The binder covers a largely hydrophobic helical patch, and the more polar loop beside it, on a STAS/SEC14 domain-containing protein from Chloroflexota. It is a three-helix minibinder of 64 residues. All structures and binding effects here are model predictions, and experiments might show something different.

Target: MAITTNWWLKDIVIGIVMAGDFTAEDLTSAANTAYALIDSSDEPYVHVLLDNTDIGQTKARAAEMNRAAQPLMKHGRLGWLVVYGKNNVLTRFATNVVMQLVHNRFRMVNTLEEALDFLTNLHDQIPNYETWQGQQTASTVEAAESVSEPTNKQADQS

Starting binder: SKDDEELKRNIREAYRTYMNSSSEEAKKVARAFSKVLKQAKKMGLSEEETARRFIKTAREVDKE

A model of the two together, with the target as the first chain:
């Protein structure tokens, strides 16, 4: 699975992890999943953290990717989209201006910690990440998960 | 001015290059955007002003 999409903080923050090569159809599926998650929440805004640490390549052109992401980006209750991980410093201007054409609540940072600092300083309702790990994680409790098998790496402790 | 028209042409080229490229063509895209930034700096434009001009021109391209 190249793109996984799920709650990292129930009803408030969606995590999207891009790992490996992907297609425009993968992005469409992820955007539709995120859209449905936002719809299922009663919160005024739902934010998205996008982890690009292990992002691979795509043959999809940027125009195709923009169309695939458009339903999510136009959701009226989408809050901030914060991207972290593998960011190309040379193209940071390019990413920022193109994203402002689509969704102006966009931020690129280097690390998860910076992304969390941005979000938690923005909203009183977003608690510290340590609280997310304790509340969100069936995966913090490794007893139910055999240590040999997780096919995707959720918020597993490392 | 001629500088303004050249900047607009370079923005159009960079935006079209981006929209028609995949991640496999990142160096080509980066070179096109670098050309815009270098020219804008030579013209004395701030990064914020360059971004506004880029966005305006990109919207014009989208309407074509």
């Amino acid at each position: 699975m190249a793109i996984t999409t799920n709650w990292w903080l129930k009803d408030i923050v969606i995590g999207i992890v891009m790992a490996g090569d992907f297609t425009a159809e993968d992005l469409t599926s992820a955007a539709n999943t995120a859209y449905a998650l936002i719809d299922s929440s009663d919160e005024p805004y739902v934010h998205v953290l996008l982890d690009n640490t292990d992002i691979g390549q795509t043959k999809a052109r940027a125009a195709e990717m923009n169309r695939a992401a458009q339903p999510l980006m136009k959701h009226g209750r989408l809050g901030w989209l914060v991207v972290y991980g593998k960011n190309n410093v040379l193209t940071r201007f390019a990413t920022n201006v193109v994203m402002q054409l689509v969704h102006n609540r966009f931020r690129m940072v280097n690390t998860l910690e910076e992304a969390l600092d941005f979000l938690t300083n923005l909203h009183d309702q977003i608690p510290n990440y340590e609280t997310w790990q304790g509340q969100q994680t069936a995966s913090t409790v490794e007893a139910a998960e055999s240590v040999s098998e997780p096919t995707n790496k959720q918020a597993d402790q490392s | 001015s001629k500088d303004d028209e050249e900047l607009k042409r370079n923005i159009r080229e960079a935006y079209r290059t981006y929209m028609n490229s995949s991640s496999e063509e990142a160096k080509k895209v980066a070179r096109a955007f670098s050309k815009v930034l270098k020219q804008a700096k030579k013209m004395g434009l701030s990064e914020e002003e360059t971004a506004r001009r880029f966005i305006k021109t990109a919207r014009e391209v989208d309407k074509e």

Initially, the binder's second and third helices gather around target Phe93, while its first and third reach target Leu101. The loop after its first helix lies along the target stretch from Gln57 to Ala62. Each variant makes substitutions in the baseline, the best binder so far, and is compared with it.

## Variant 1

K27E with L37M is predicted to strengthen binding. Both lie in the second helix. Methionine, a flexible hydrophobic residue, packs against target Phe93 as leucine did, while position 27 reverses charge without a steady contact before or after. The contacts leave the gain unexplained. Both substitutions enter the baseline.

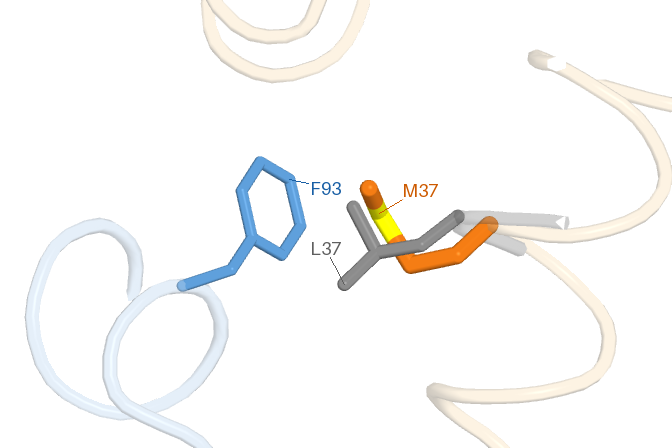
L37M beside target Phe93, with the old side chain gray, the new one orange and target residues blue. Throughout, dashed lines are the polar contacts of just the one model drawn; only those that persist from model to model count as bonds in the text.

## Variant 2

With F33L, E47L and A58G, computed binding drops sharply. In the second helix, Leu33 trades target Phe93 for Leu90. In the third, Leu47 only grazes that ring, and Gly58, lacking alanine's methyl, nearly loses target Leu101. New polar contacts with target Arg61 apparently cannot offset the thinner packing.

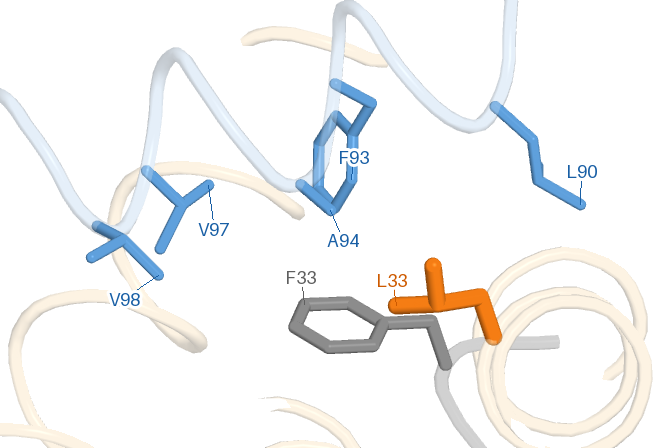
F33L with target Leu90, Phe93 and Ala94.

## Variant 3

E24N and F54I together are predicted to weaken binding. Neutral Asn24, in the loop, gives up the salt bridge to target Lys59 and offers little instead. In the third helix, Ile54 keeps target Val97 and reaches Phe93, but binder Ala51 loses that ring. Either substitution could be responsible.

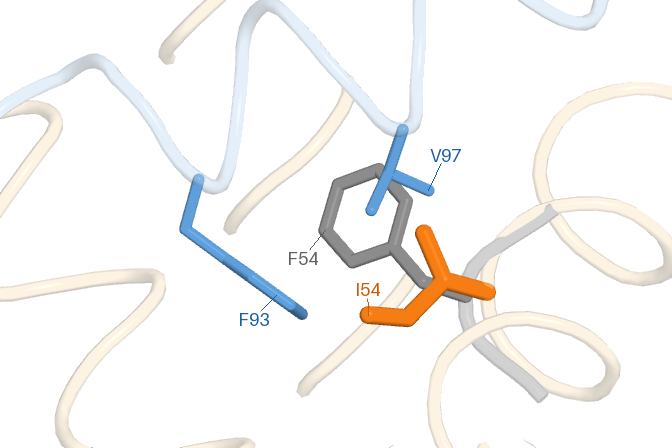
F54I with target Phe93 and Val97.

## Variant 4

Combining N20W, S23H and F33I sends computed binding far down. No reliable pose emerges, so only the old contacts can be read: Asn20, in the first helix, brushed target Arg61, loop Ser23 hydrogen-bonded to target Gln57 and the Thr58 backbone, and Phe33 covered target Phe93 and Ala94. Histidine may be too large for serine's close-range bonds.

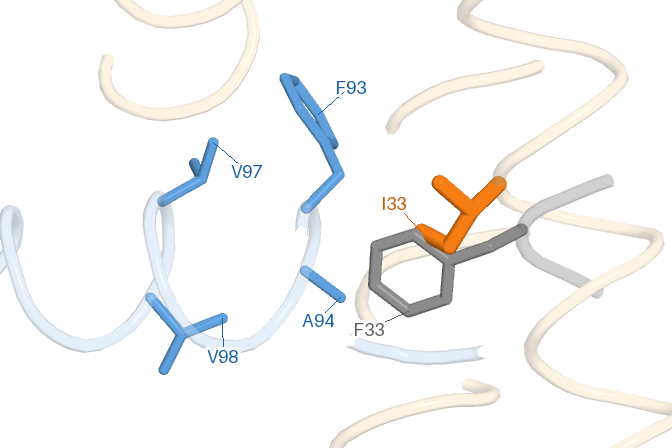
F33I with target Phe93, Ala94, Val97 and Val98.

## Variant 5

Y18H, F54W and I55L are predicted to weaken binding greatly. In the first helix, the smaller, more polar His18 retains target Ala62 but loses Val98. Bulky Trp54 leaves target Val97, although neighboring Leu55 still meets target Leu101. Binder Tyr15, Phe33 and Ala58 also lose packing, suggesting a broadly poorer fit.

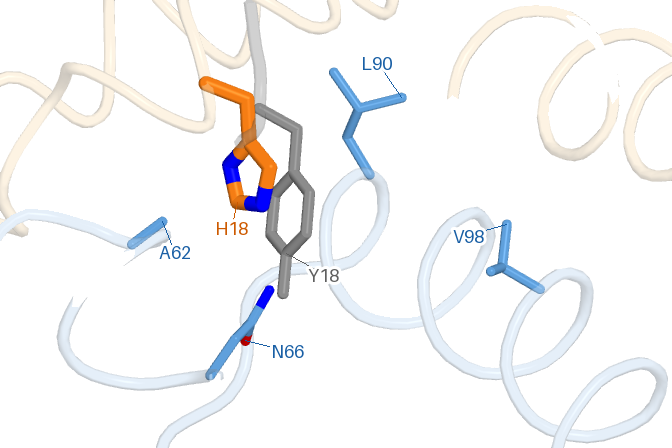
Y18H with target Ala62 and Val98.

## Variant 6

For M19W, E47I and R59Y, computed binding falls steeply. Trp19, in the first helix, keeps the backbone hydrogen bond to target Ala63 and spreads onto Val98 and Val102. However, Ile47 scarcely reaches target Phe93, and third-helix Tyr59 loses the target Leu101 contact of arginine's long chain. Extra packing at one position does not guarantee a better interface.

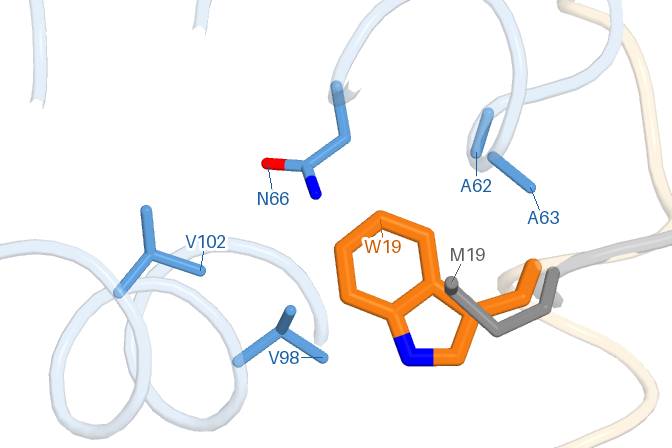
M19W with target Ala62, Ala63, Asn66, Val98 and Val102.

## Variant 7

With E24L, A30G and M37L, computed binding goes up. Leu24 replaces the salt bridge with packing against target Gln57 and Lys59, whose polar tips sit on hydrocarbon stems. This may succeed where asparagine offered little. Binder Ser22 also gains a hydrogen bond to the target Thr58 backbone. Second-helix Gly30 only brushes the target, and the restored Leu37 still meets target Phe93. All three are carried forward.

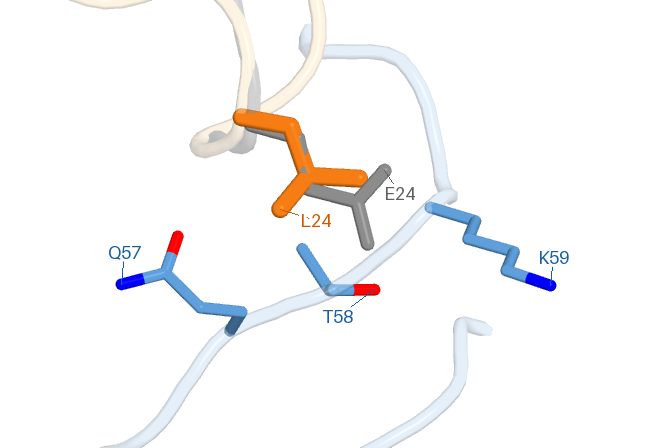
E24L with target Gln57, Thr58 and Lys59.

## Variant 8

V29M, L37Y and R59I bring a large fall in computed binding. Met29, in the second helix, loses valine's contact with target Thr91. Tyr37 and Ile59 barely reach their target partners, Phe93 and Leu101. Tyrosine's rigid ring may fit less readily here than leucine or methionine.

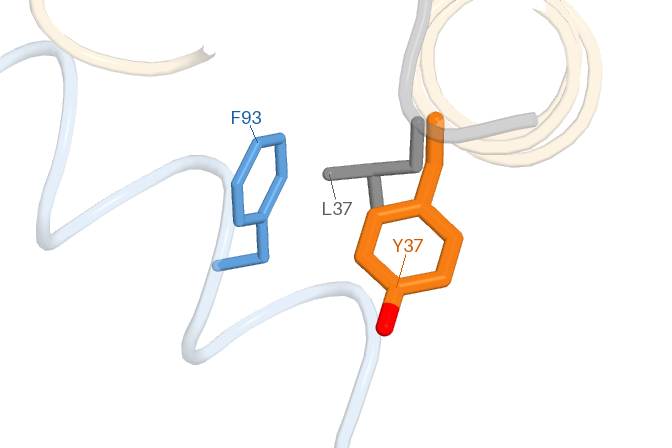
L37Y beside target Phe93.

## Variant 9

The combination of E25L, E27K and D62N is predicted to weaken binding severely. The binder has no dependable pose, although loop Glu25, Glu27 and third-helix Asp62 previously had faint contacts at most. Each substitution removes a negative charge, which might matter near target Lys59 and Arg61, but the contacts cannot establish this.

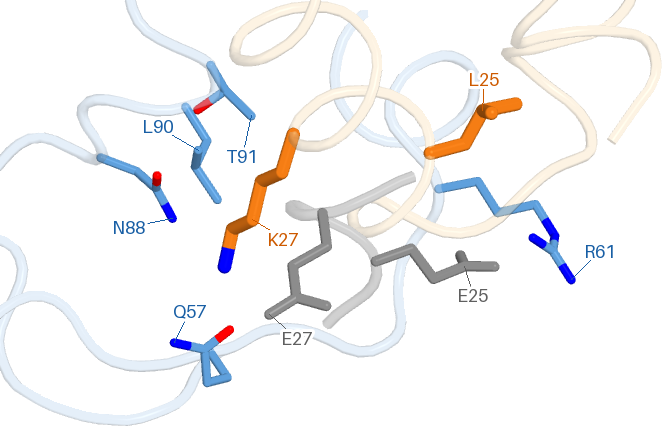
E27K and E25L, laid onto the earlier design's pose, near target Gln57, Arg61 and Leu90.

## Variant 10

Under M19Q, E47D and D62E, computed binding goes down. Polar Gln19 hydrogen-bonds through its backbone to target Ala62 and Ala63 but loses methionine's packing on Ala63. The shorter Asp47 hardly reaches target Phe93, and Glu62 has no steady contact. Lost nonpolar contact is a plausible cause.

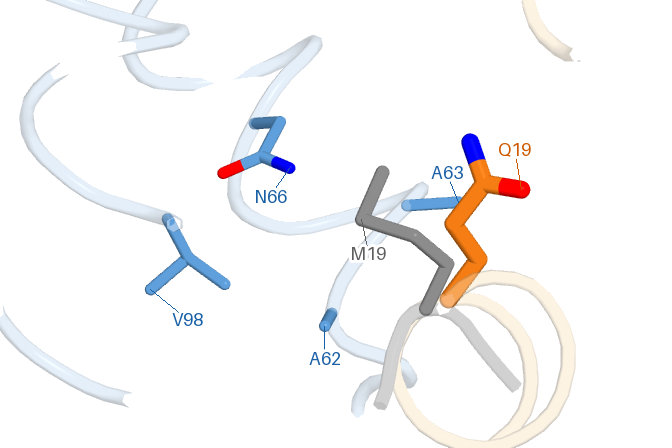
M19Q with target Ala62 and Ala63.

## Variant 11

S21A, L37A and I55K are predicted to weaken binding. In the loop, Ala21 preserves the backbone bond to target Ala62. Lys55 improves on isoleucine's light touch, packing on target Val97 and Leu101 and hydrogen-bonding to Gln100. Yet Ala37 is too short for target Phe93, and binder Ser22 loses its hydrogen bond, losses that may outweigh the gain.

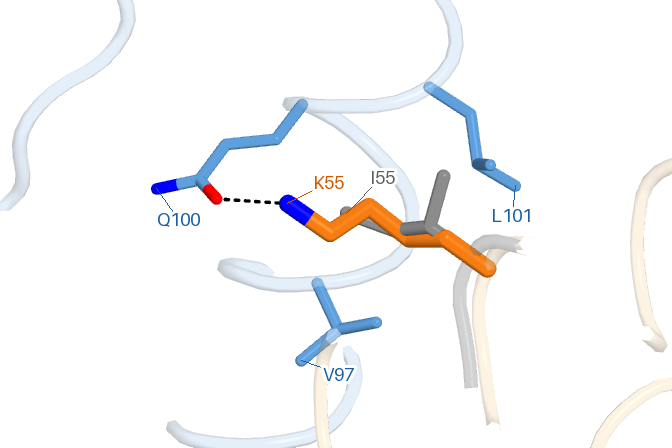
I55K with target Val97, Gln100 and Leu101.

## Variant 12

S21E paired with E27Y lowers computed binding substantially. The pose shifts: Glu21 loses the backbone bond to target Ala62, binder Met19 loses its bond to target Ala63, and Tyr27 finds no steady partner. Since alanine preserved the bond at position 21, this spot may need a small residue.

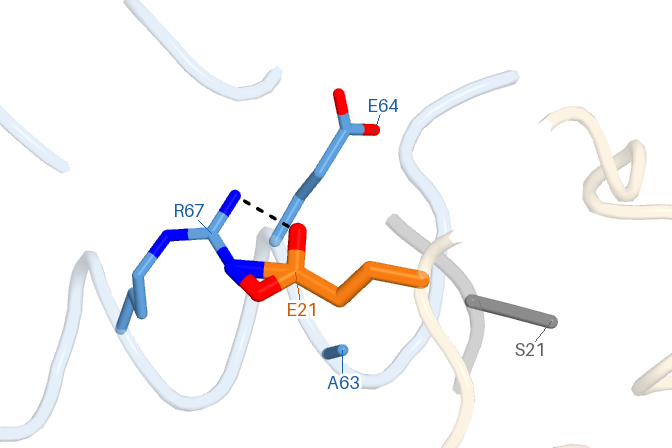
S21E, with the old binder laid onto the new pose, near target Ala63, Glu64 and Arg67.

## Variant 13

With Y15F, E25K and F33W, computed binding goes down markedly. No trustworthy pose remains to explain it. First-helix Tyr15, which packed on target Val98 and Leu101, loses its hydroxyl, and position 25 reverses charge. Tryptophan might crowd the space Phe33 filled against target Phe93 and Ala94.

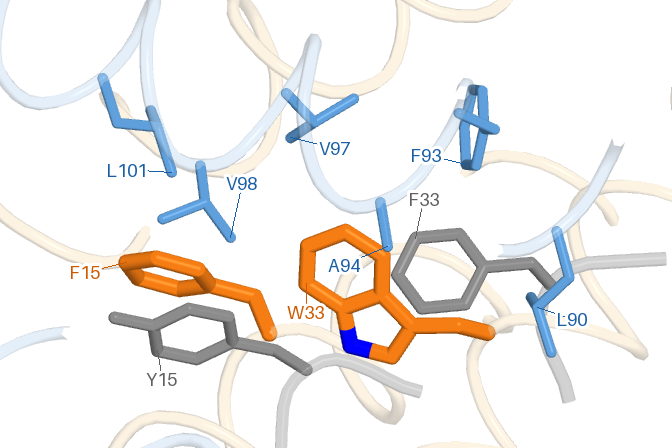
F33W and Y15F with target Phe93, Ala94, Val98 and Leu101.

## Variant 14

F33V plus A51Q leaves computed binding about the same. The smaller Val33 keeps target Phe93 but releases Ala94. Third-helix Gln51 also keeps that ring and adds hydrogen bonds to target Asn96 and Gln100. Elsewhere, binder Tyr18 bonds to target Thr95 and binder Phe54 reaches target Phe93. The additions bring no net benefit, and the baseline stands.

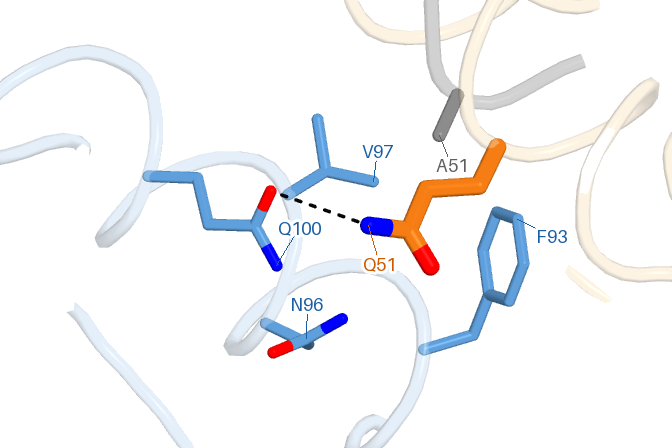
A51Q with target Phe93, Asn96 and Gln100.

## Variant 15

N20D, F33V and E49Q are predicted to strengthen binding. Asp20 turns asparagine's glancing contact with target Arg61 into a salt bridge, while third-helix Gln49, like the glutamate before it, has no steady contact. Val33 holds target Phe93, and the new contacts of binder Tyr18 and Phe54 recur, suggesting valine permits them. The salt bridge is a plausible, though unisolated, source of the gain. All three join the baseline.

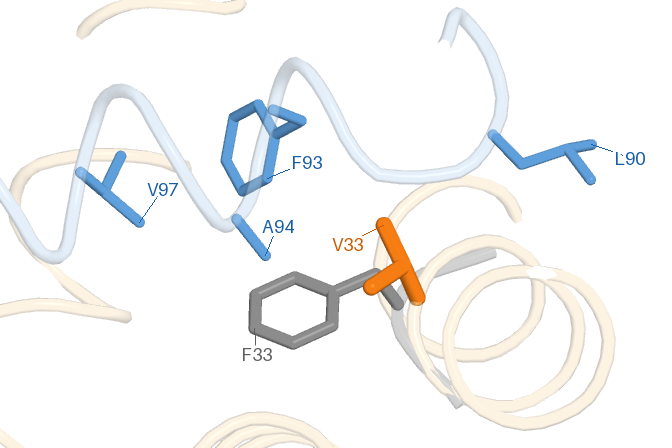
F33V with target Phe93 and Ala94.

## Variant 16

S22N, G30Y and L37A cause a steep decline in computed binding. Loop Asn22 still packs on target Lys59 but loses serine's bond to the Thr58 backbone. Tyr30 reaches target Leu90, while Ala37 and binder Thr50 both lose target Phe93. Uncovering that ring probably contributes.

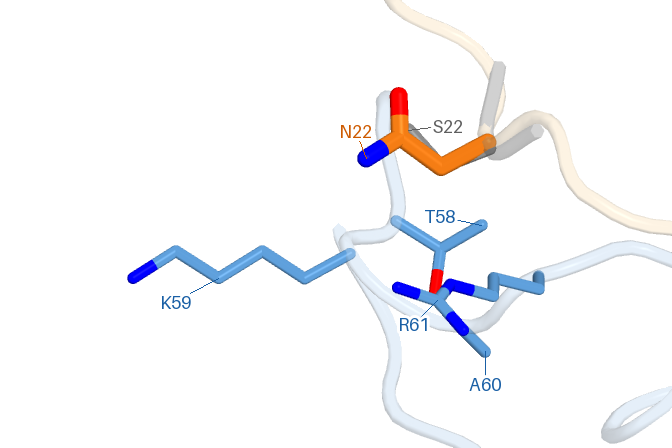
S22N with target Thr58 and Lys59.

## What the target wants

The best design is variant 15, carrying N20D, E24L, K27E, A30G, F33V and E49Q. It is predicted to bind far more strongly than the starting binder.

Final binder: SKDDEELKRNIREAYRTYMDSSSLEAEKVGRAVSKVLKQAKKMGLSEEQTARRFIKTAREVDKE

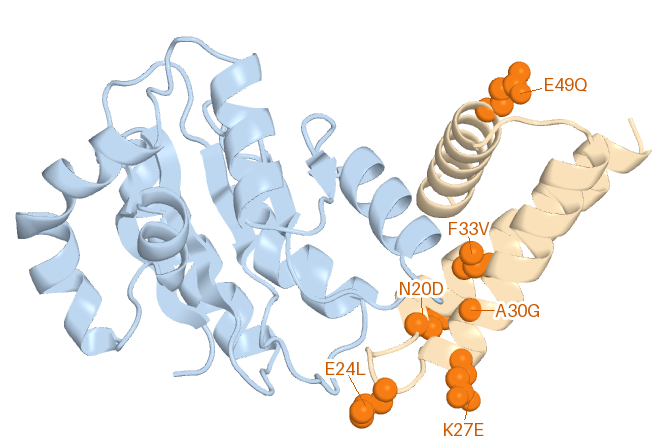
The final complex, with the target pale blue, the binder pale orange and side chains that differ from the start as orange spheres.

The predictions favor a close, mostly nonpolar enclosure of target Phe93 by binder Val33, Leu37, Thr50, Ala51 and Phe54. Position 37 suits leucine or methionine, and position 33 valine or phenylalanine. Along the same target helix, binder Tyr15 and Tyr18 cover Val98, Ile55 meets Val97, and the long Arg59 reaches Leu101. Binder Tyr18 also supplies a hydroxyl for target Thr95.

At the target's loop, the predictions favor backbone pairing through binder Met19 and Ser21, small hydrogen-bonding serines at 22 and 23, an acid at 20 facing target Arg61, and leucine at 24 against target Gln57 and Lys59.

They disfavor variants that uncover target Phe93, enlarge the loop serines, strip several acidic residues at once or introduce tryptophan at the interface. Because every variant combines substitutions, these preferences are inferences from patterns rather than verdicts on single residues.